Biochemist: Our target is a DUF4440 domain-containing protein from Actinomycetes, and the binder is a nanobody.

The target sequence is: MAYLDRPVAGPPVRNEGKKGKNMKPEVVHERFAQYLKDRDLDGLGSLFDEDAMFVPGPGQQPVYGRESIKEALKVYLASPSTMQVVATSVHQNGDLAMVQPSWRITSESGTVEGKAVEVMRRTSEGDWVYIIDNPYGV

The starting nanobody is: EVQLVESGGGLVQPGGSLTLSCAASGFKNSIIVMAWYRQAPGKKRELVAGVSMSGSPVYMDSVKGRFTISRDNAKNSVYLQMNSLRAEDTAVYYCAAVSLMFFGIYYWGQGTLVTVSS

Backbone model:
Amino acid sequence: MAYLDRPVAGPPVRNEGKKGKNMKPEVVHERFAQYLKDRDLDGLGSLFDEDAMFVPGPGQQPVYGRESIKEALKVYLASPSTMQVVATSVHQNGDLAMVQPSWRITSESGTVEGKAVEVMRRTSEGDWVYIIDNPYGV
Amino acid sequence: EVQLVESGGGLVQPGGSLTLSCAASGFKNSIIVMAWYRQAPGKKRELVAGVSMSGSPVYMDSVKGRFTISRDNAKNSVYLQMNSLRAEDTAVYYCAAVSLMFFGIYYWGQGTLVTVSS
């Protein structure tokens, strides 16, 4: 469960007052997990740069752009799922970070694990966004 | 061999109804989501509706209230009831199954054409 103020019926609450210029790239994973749990497609999309690249699955063609990425993620909202990052490697160079999480997703049909390769960029607001997300990159 | 077989497409007047069916066979693992996608000429394939093993659905906004997805786990089948059809619903409809968890492998049917025309 993330740090958010959980709305019951109103619009999603995406950020709380802990945010800003000291955010670490790993916060993106916490937000992703919470938006997935909440079935918040707009929240999931907000974690991607407008021109980001996402690889939807093993052997799948990449999709480009926030709206195409949201479309690729939509099917997964049908299945209640919990995502955890078990371990991560972060290599930050200024406003860029190469991030390699080991992730685990549990749903009604079992558990799957993978290792991603991700590139993130820090925005002028201090938040991190994906510019490349390949969940099966390793 | 994994197979997905669609049926039920055809020509229908605006405001009409169709039921699409898809039967999956050859899967060794549970199918976590069964779904319908569509592709209109010159457009990208898009998710129409998906349904989990427990029957939890997701719909694209333009079909909510008009389309209903359901599945029969015993038969590994998924159905799409399409009501109040509009010209913009004209497309080839594809059945899809995700046999692994999140970020899994997709299996696709051959497609069935739905034409909504006066």
């Amino acid at each position: 469960m993330a740090y958010l103020d959980r709305p019951v019926a109103g619009p999603p609450v995406r950020n709380e007052g802990k945010k800003g210029k000291n955010m670490k790239p790993e916060v993106v994973h916490e937000r992703f997990a919470q938006y997935l749990k909440d079935r918040d497609l707009d929240g999931l999309g907000s974690l991607f740069d407008e021109d980001a690249m996402f690889v939807p699955g093993p052997g799948q063609q990449p999709v480009y752009g926030r709206e195409s990425i949201k479309e690729a993620l939509k099917v997964y909202l049908a299945s209640p799922s919990t995502m955890q990052v078990v371990a991560t490697s972060v290599h930050q160079n200024g406003d860029l970070a190469m991030v390699q999480p080991s992730w685990r997703i549990t749903s009604e049909s079992g558990t799957v694990e993978g290792k991603a390769v991700e590139v993130m960029r820090r925005t002028s607001e201090g938040d991190w966004v994906y510019i490349i997300d390949n969940p099966y990159g390793v | 061999e994994v197979q997905l077989v669609e049926s039920g497409g055809g020509l229908v007047q605006p405001g009409g109804s169709l039921t699409l069916s898809c039967a999956a066979s050859g899967f060794k693992n549970s199918i976590i989501v069964m779904a319908w996608y569509r592709q209109a000429p010159g457009k990208k394939r898009e998710l129409v509706a998906g349904v989990s093993m427990s029957g939890s659905p997701v719909y694209m906004d333009s079909v909510k209230g008009r389309f209903t997805i359901s599945r029969d786990n015993a038969k590994n089948s998924v159905y799409l009831q399409m009501n109040s059809l509009r010209a913009e619903d004209t497309a080839v409809y594809y059945c899809a199954a995700v046999s692994l968890m999140f970020f899994g492998i997709y299996y696709w049917g051959q497609g069935t054409l739905v034409t909504v025309s006066s």

Where do they meet?

Structural biologist: The structures and binding effects here are all computed, not measured. The site includes the target helix bearing Val75 and Ala78, a loop around Glu108, and hydrophobic residues such as Ile105 and Tyr136. All three of the nanobody's CDR loops take part, as does its framework. Numbering is sequential along each chain, with no antibody scheme.

Biochemist: Is binding preserved when the nanobody's Ala35 changes to Ile?

Structural biologist: No, it's predicted to fall, so we keep the starting design. Ala35, in CDR1, only grazes target Val75, and the mutant has no reliable placement on the target. There may be too little room for a branched side chain.

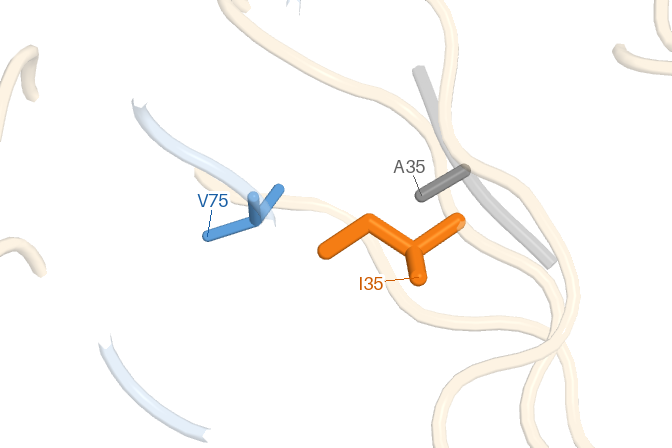
Ala35 to Ile beside target Val75, with the old side chain in gray, the new one in orange and the target in blue. Dashes in these pictures mark polar contacts in a single prediction; the text counts only contacts that most of the models share.

Biochemist: Rank Met53 to Leu against the starting design. Which binds more strongly?

Structural biologist: Neither; they look equivalent in the predictions, and Met53 stays. This CDR2 residue hydrogen-bonds to target Glu108 through its backbone, which either amino acid can do. Leucine adds packing against Glu108, and CDR3 picks up contacts too, without a clear benefit.

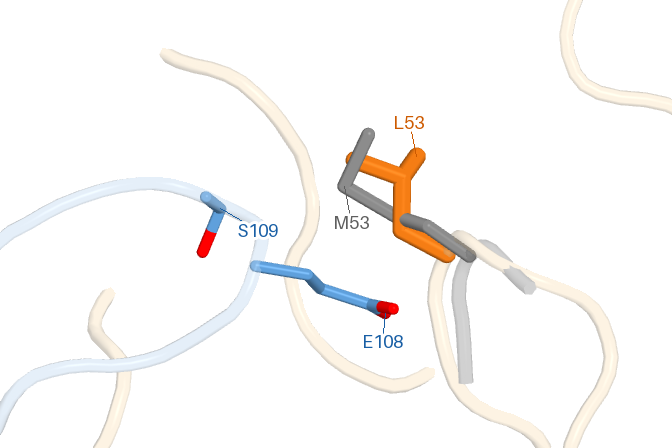
Met53 to Leu, with target Glu108 and Ser109.

Biochemist: Does Val33 to Ile leave binding unchanged?

Structural biologist: No, predicted binding rises sharply. In CDR1, Val33 rests against target Val75 and Ala78, whereas isoleucine meets Val75, Tyr76 and Ser79. Its extra carbon probably fills space along the helix while preserving valine's branched, hydrophobic character. This mutant becomes the best design so far, and we build on it.

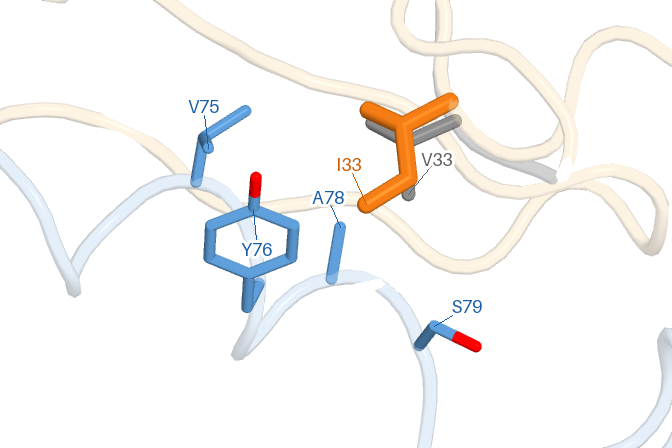
Val33 to Ile, with target Val75, Tyr76, Ala78 and Ser79.

Biochemist: Does binding hold up with Phe103 to Asn and Gly104 to Leu together?

Structural biologist: No, it's predicted to drop steeply, and neither is kept. In CDR3, Phe103 nestles among hydrophobic target residues including Phe32, Trp103, Ile105 and Tyr136. Gly104's backbone hydrogen-bonds to the backbone of target Pro56, and to Gln60 and Tyr76. The mutant can't be placed with confidence. Asparagine gives up the aromatic ring and leucine may distort the backbone, but I can't separate their effects.

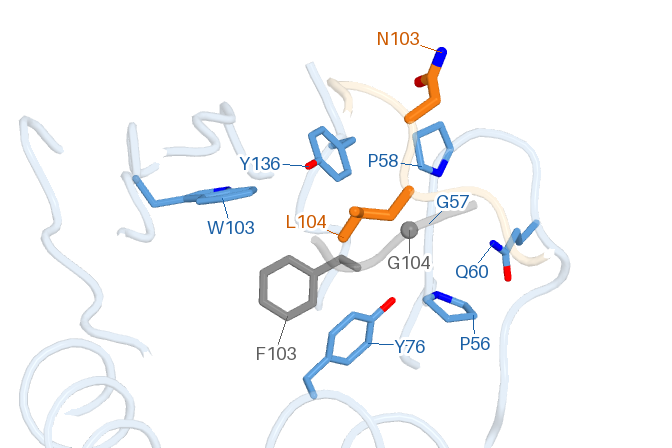
Phe103 to Asn and Gly104 to Leu, overlaid on the earlier design's pose, with target Pro56, Gln60, Tyr76, Trp103 and Tyr136.

Biochemist: Which binds more strongly, the Ser54 to Phe mutant or the best design so far?

Structural biologist: The best design so far, by a wide predicted margin, so Ser54 stays. This CDR2 serine hydrogen-bonds to target Glu108 through both backbone and side chain. Phenylalanine has no hydroxyl to offer the carboxylate and may crowd the loop, though the mutant's position is too uncertain to confirm that.

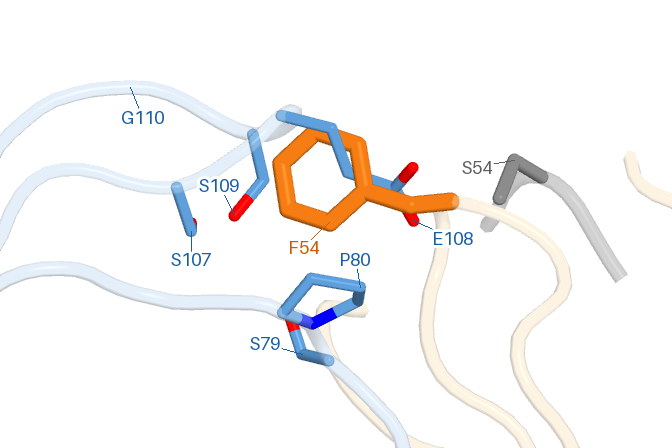
Ser54 to Phe, overlaid on the earlier design's pose, with target Ser79, Pro80, Glu108 and Ser109.

Biochemist: Is binding unchanged by Phe103 to Val plus Tyr106 to Leu?

Structural biologist: No, modelled binding goes up, and both CDR3 mutations carry forward. Val103 gives up much of phenylalanine's hydrophobic cluster, lying against target Pro58 and Tyr136 while its backbone hydrogen-bonds to Gln60 and Tyr76. Where Tyr106 presses on target Gln60, Val75 and Tyr76, leucine just brushes Gln60.

Elsewhere, the nanobody's Ile33, Ser56 and Val98 gain packing with target Ala78, Pro80 and Val75, respectively, although its Phe102 and Gly104 lose backbone bonds to target Tyr136 and Gln60. Smaller side chains may let the nanobody settle against the helix, but neither mutation can take the credit alone.

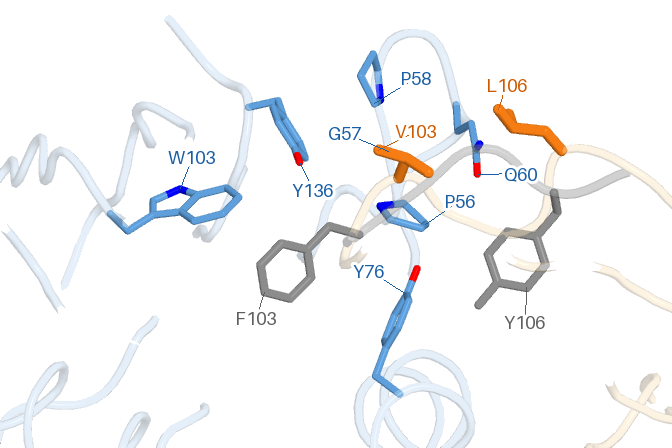
Phe103 to Val and Tyr106 to Leu, with target Pro58, Gln60, Tyr76 and Tyr136.

Biochemist: Is binding preserved with Ser52 to Tyr and Gly104 to His?

Structural biologist: No, it's predicted to be far weaker, so both are dropped. Ser52, in CDR2, hydrogen-bonds to target Glu108, while Gly104's backbone bonds to target Pro56 and Tyr76. No dependable arrangement emerges for the mutant. Both mutations put rings where small residues make close polar contacts, and either could be responsible.

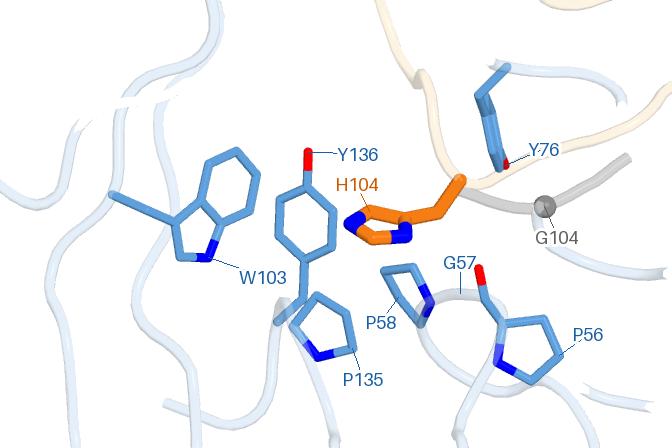
Gly104 to His, overlaid on the earlier design's pose, with target Pro56, Gly57, Pro58 and Tyr76.

Biochemist: How does Val103 to Leu rank against the best design so far?

Structural biologist: The valine design is expected to bind more strongly, and we keep it. Leucine trades packing on target Pro58 and Tyr136 for Ile105 and Val112. Its backbone still bonds to target Tyr76 but exchanges Gln60 for Tyr136. Meanwhile, the nanobody's Ile33, Ser56 and Val98 lose their recently gained packing, suggesting that the longer side chain shifts the wider interface.

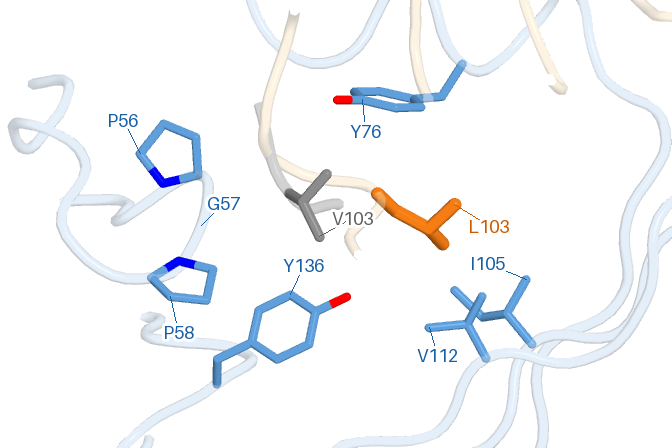
Val103 to Leu, with target Pro58, Tyr76, Ile105, Val112 and Tyr136.

Biochemist: Does Gly50 to Met leave binding as it is?

Structural biologist: No, computed binding falls a long way, so glycine stays. Gly50, in CDR2, makes only glancing contact with target Ala78, and the mutant has no trustworthy bound structure. My inference is that a long side chain doesn't fit so near the helix.

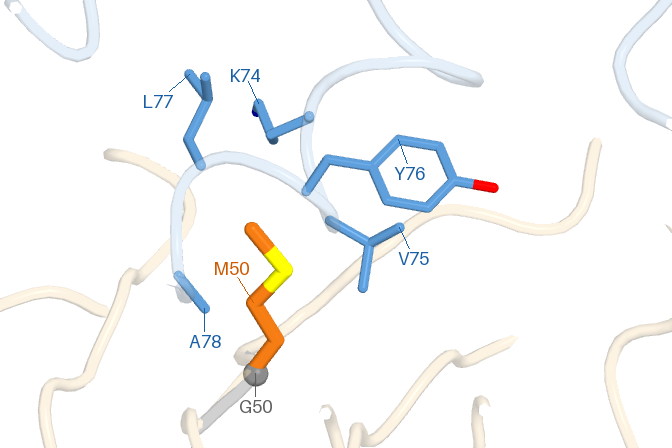
Gly50 to Met, overlaid on the earlier design's pose, with target Lys74, Val75 and Ala78.

Biochemist: Next door, is binding preserved with Val51 to Met?

Structural biologist: No, the prediction is much weaker binding, and valine is retained. Val51 only skims target Ala78, and the mutant's placement is uncertain, so the contacts don't explain the loss. Valine might help hold CDR2 in shape.

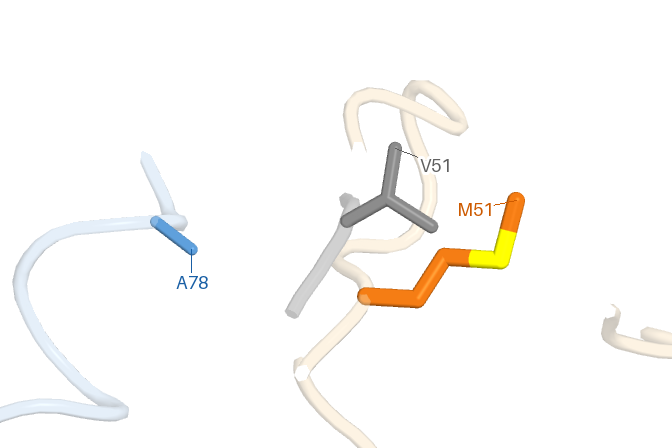
Val51 to Met, with target Ala78.

Biochemist: Rank Ile32 to Val plus Val58 to Phe against the best design so far.

Structural biologist: The best design so far is predicted to be far stronger, so neither carries forward. In CDR1, Ile32 lightly touches target Ser109, and valine makes similarly faint contact with Ser79, Glu108 and Ser109. In CDR2, Val58 leans on target Lys74 and Ala78, but phenylalanine keeps only Ala78.

The nanobody's Ser56 and Pro57 also lose hydrogen bonds to target Arg39, and Ser56 loses its bond to the backbone of target Ala78. The ring may displace this stretch of CDR2, though the paired mutations leave the cause open.

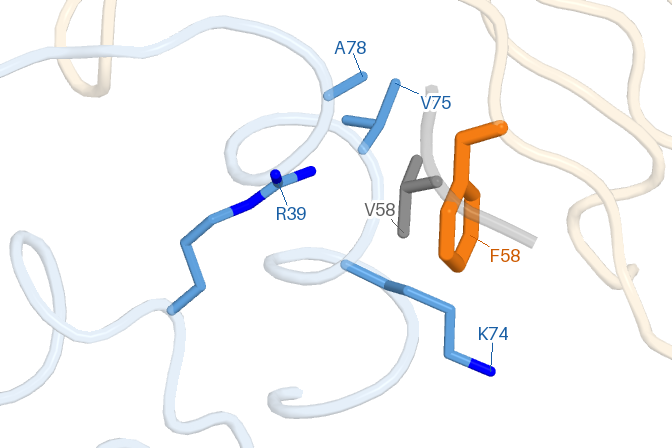
Val58 to Phe, with target Arg39, Lys74, Val75 and Ala78.

Biochemist: Does Ser52 to Lys leave binding unchanged?

Structural biologist: No, predicted binding goes down substantially, and serine stays. Lysine could in principle replace serine's hydrogen bond to target Glu108 with a salt bridge, yet the mutant finds no convincing fit. A short hydroxyl side chain probably suits this space better than a long one, even with a complementary charge.

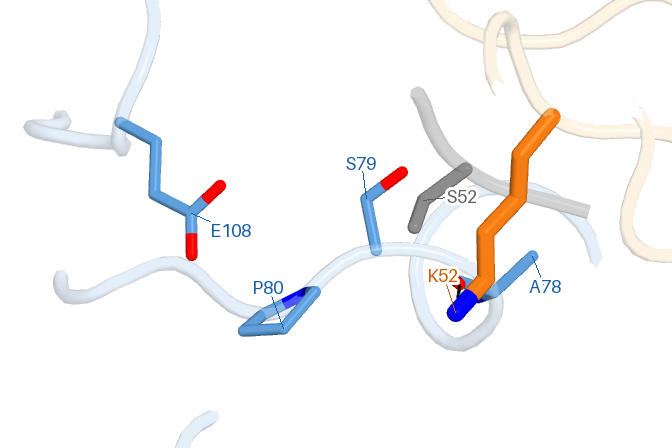
Ser52 to Lys, with target Ala78, Ser79, Pro80 and Glu108.

Biochemist: Is binding maintained with Val58 to Glu and Met101 to Phe?

Structural biologist: No, it's computed to be greatly reduced, and we keep neither. Val58 sits against target Lys74 and Ala78. Met101, in CDR3, contacts target Tyr76 and Ile105 and makes a backbone hydrogen bond to Tyr136. The mutant's contacts can't be read reliably. Partly burying a charge could be costly, as could replacing flexible methionine with a rigid ring.

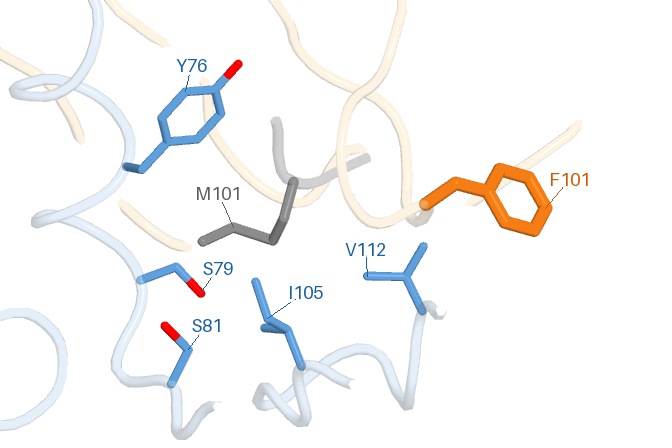
Met101 to Phe, overlaid on the earlier design's pose, with target Tyr76, Ser79, Ile105 and Val112.

Biochemist: Between Ser56 to Ile and the best design so far, which binds more strongly?

Structural biologist: The predictions favor the best design so far, so Ser56 remains. This CDR2 serine hydrogen-bonds to target Arg39 and the backbone of Ala78, and rests against Pro80. Isoleucine keeps only the Pro80 contact, so the missing hydroxyl probably matters. The nanobody's Met101 and Phe102 gain packing, but other contacts disappear, including the hydrogen bond from its Ser52 to target Glu108.

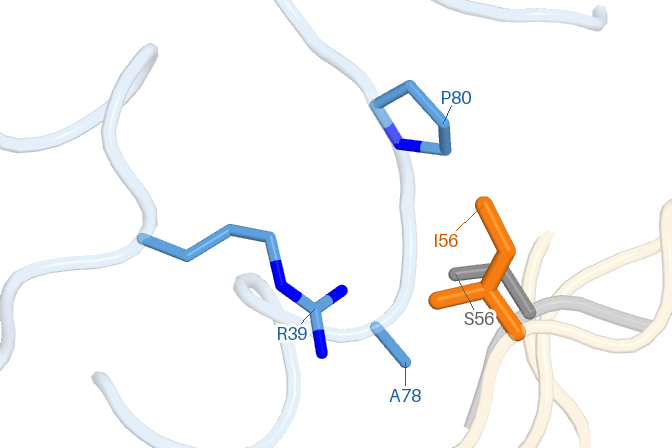
Ser56 to Ile, with target Arg39, Ala78 and Pro80.

Biochemist: Does binding stay the same with Val103 to Ser?

Structural biologist: No, it's predicted to rise, and serine is kept. It retains the backbone bond to target Tyr76, while giving up valine's bond to Gln60 and packing against Pro58 and Tyr136. Its CDR3 neighbors rearrange: Phe102 takes over from Met101 in making a backbone bond to target Tyr136 and leaves target Phe32, while Met101 moves from target Ile105 to Ser79. These contacts don't clearly explain the gain, though a small side chain may let the loop sit more comfortably.

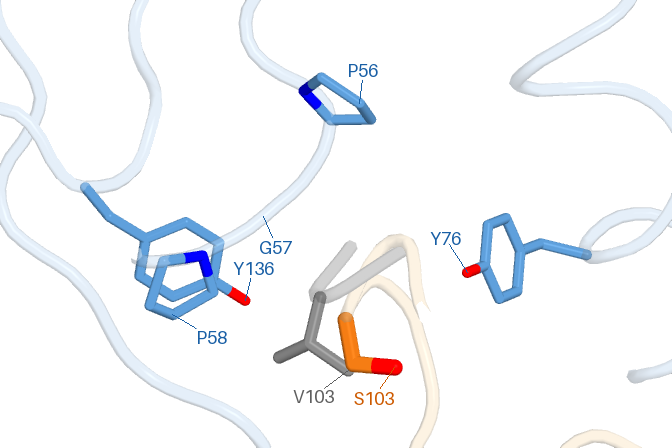
Val103 to Ser, with target Pro58, Tyr76 and Tyr136.

Biochemist: Which design ranks best overall?

Structural biologist: The one combining Val33 to Ile, Phe103 to Ser and Tyr106 to Leu. Its predicted binding is far better than the starting design's, and its interface is modelled with confidence.

Its sequence is: EVQLVESGGGLVQPGGSLTLSCAASGFKNSIIIMAWYRQAPGKKRELVAGVSMSGSPVYMDSVKGRFTISRDNAKNSVYLQMNSLRAEDTAVYYCAAVSLMFSGILYWGQGTLVTVSS

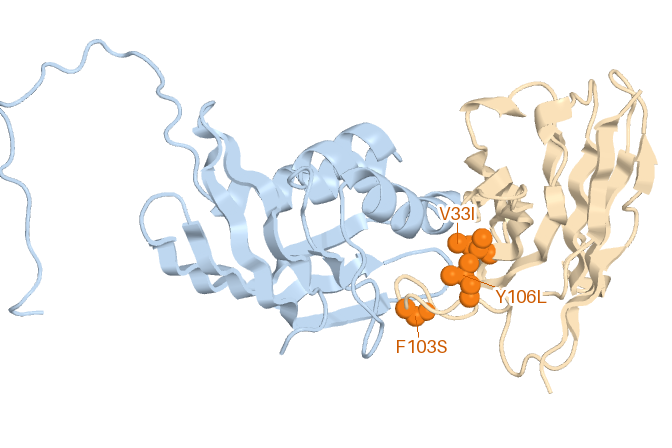
The whole final complex, with the target in pale blue, the nanobody in pale orange and the side chains that differ from the start as orange spheres.

Biochemist: So what does this target want from a binder?

Structural biologist: The predictions favor aliphatic side chains against the target helix around Val75, Tyr76 and Ala78. The nanobody's Ile33 is the clearest case, joined by Leu47, Val58 and Val98. They also favor small hydrogen-bonding residues in CDR2: Ser52 and Ser54 for target Glu108, and Ser56 for target Arg39 and the Ala78 backbone.

In CDR3, Met101 and Phe102 supply hydrophobic packing on target Tyr76, while the backbone from Phe102 to Gly104 supplies hydrogen bonds. With Leu106 in place, the nanobody's position 103 does best small, with serine ahead of valine and valine ahead of leucine.

The predictions argue against enlarging the nanobody's Ala35, Gly50 or Val51, or swapping its CDR2 serines for bulky residues. They also lean toward keeping its Val58 and Gly104, though that evidence comes only from paired mutations.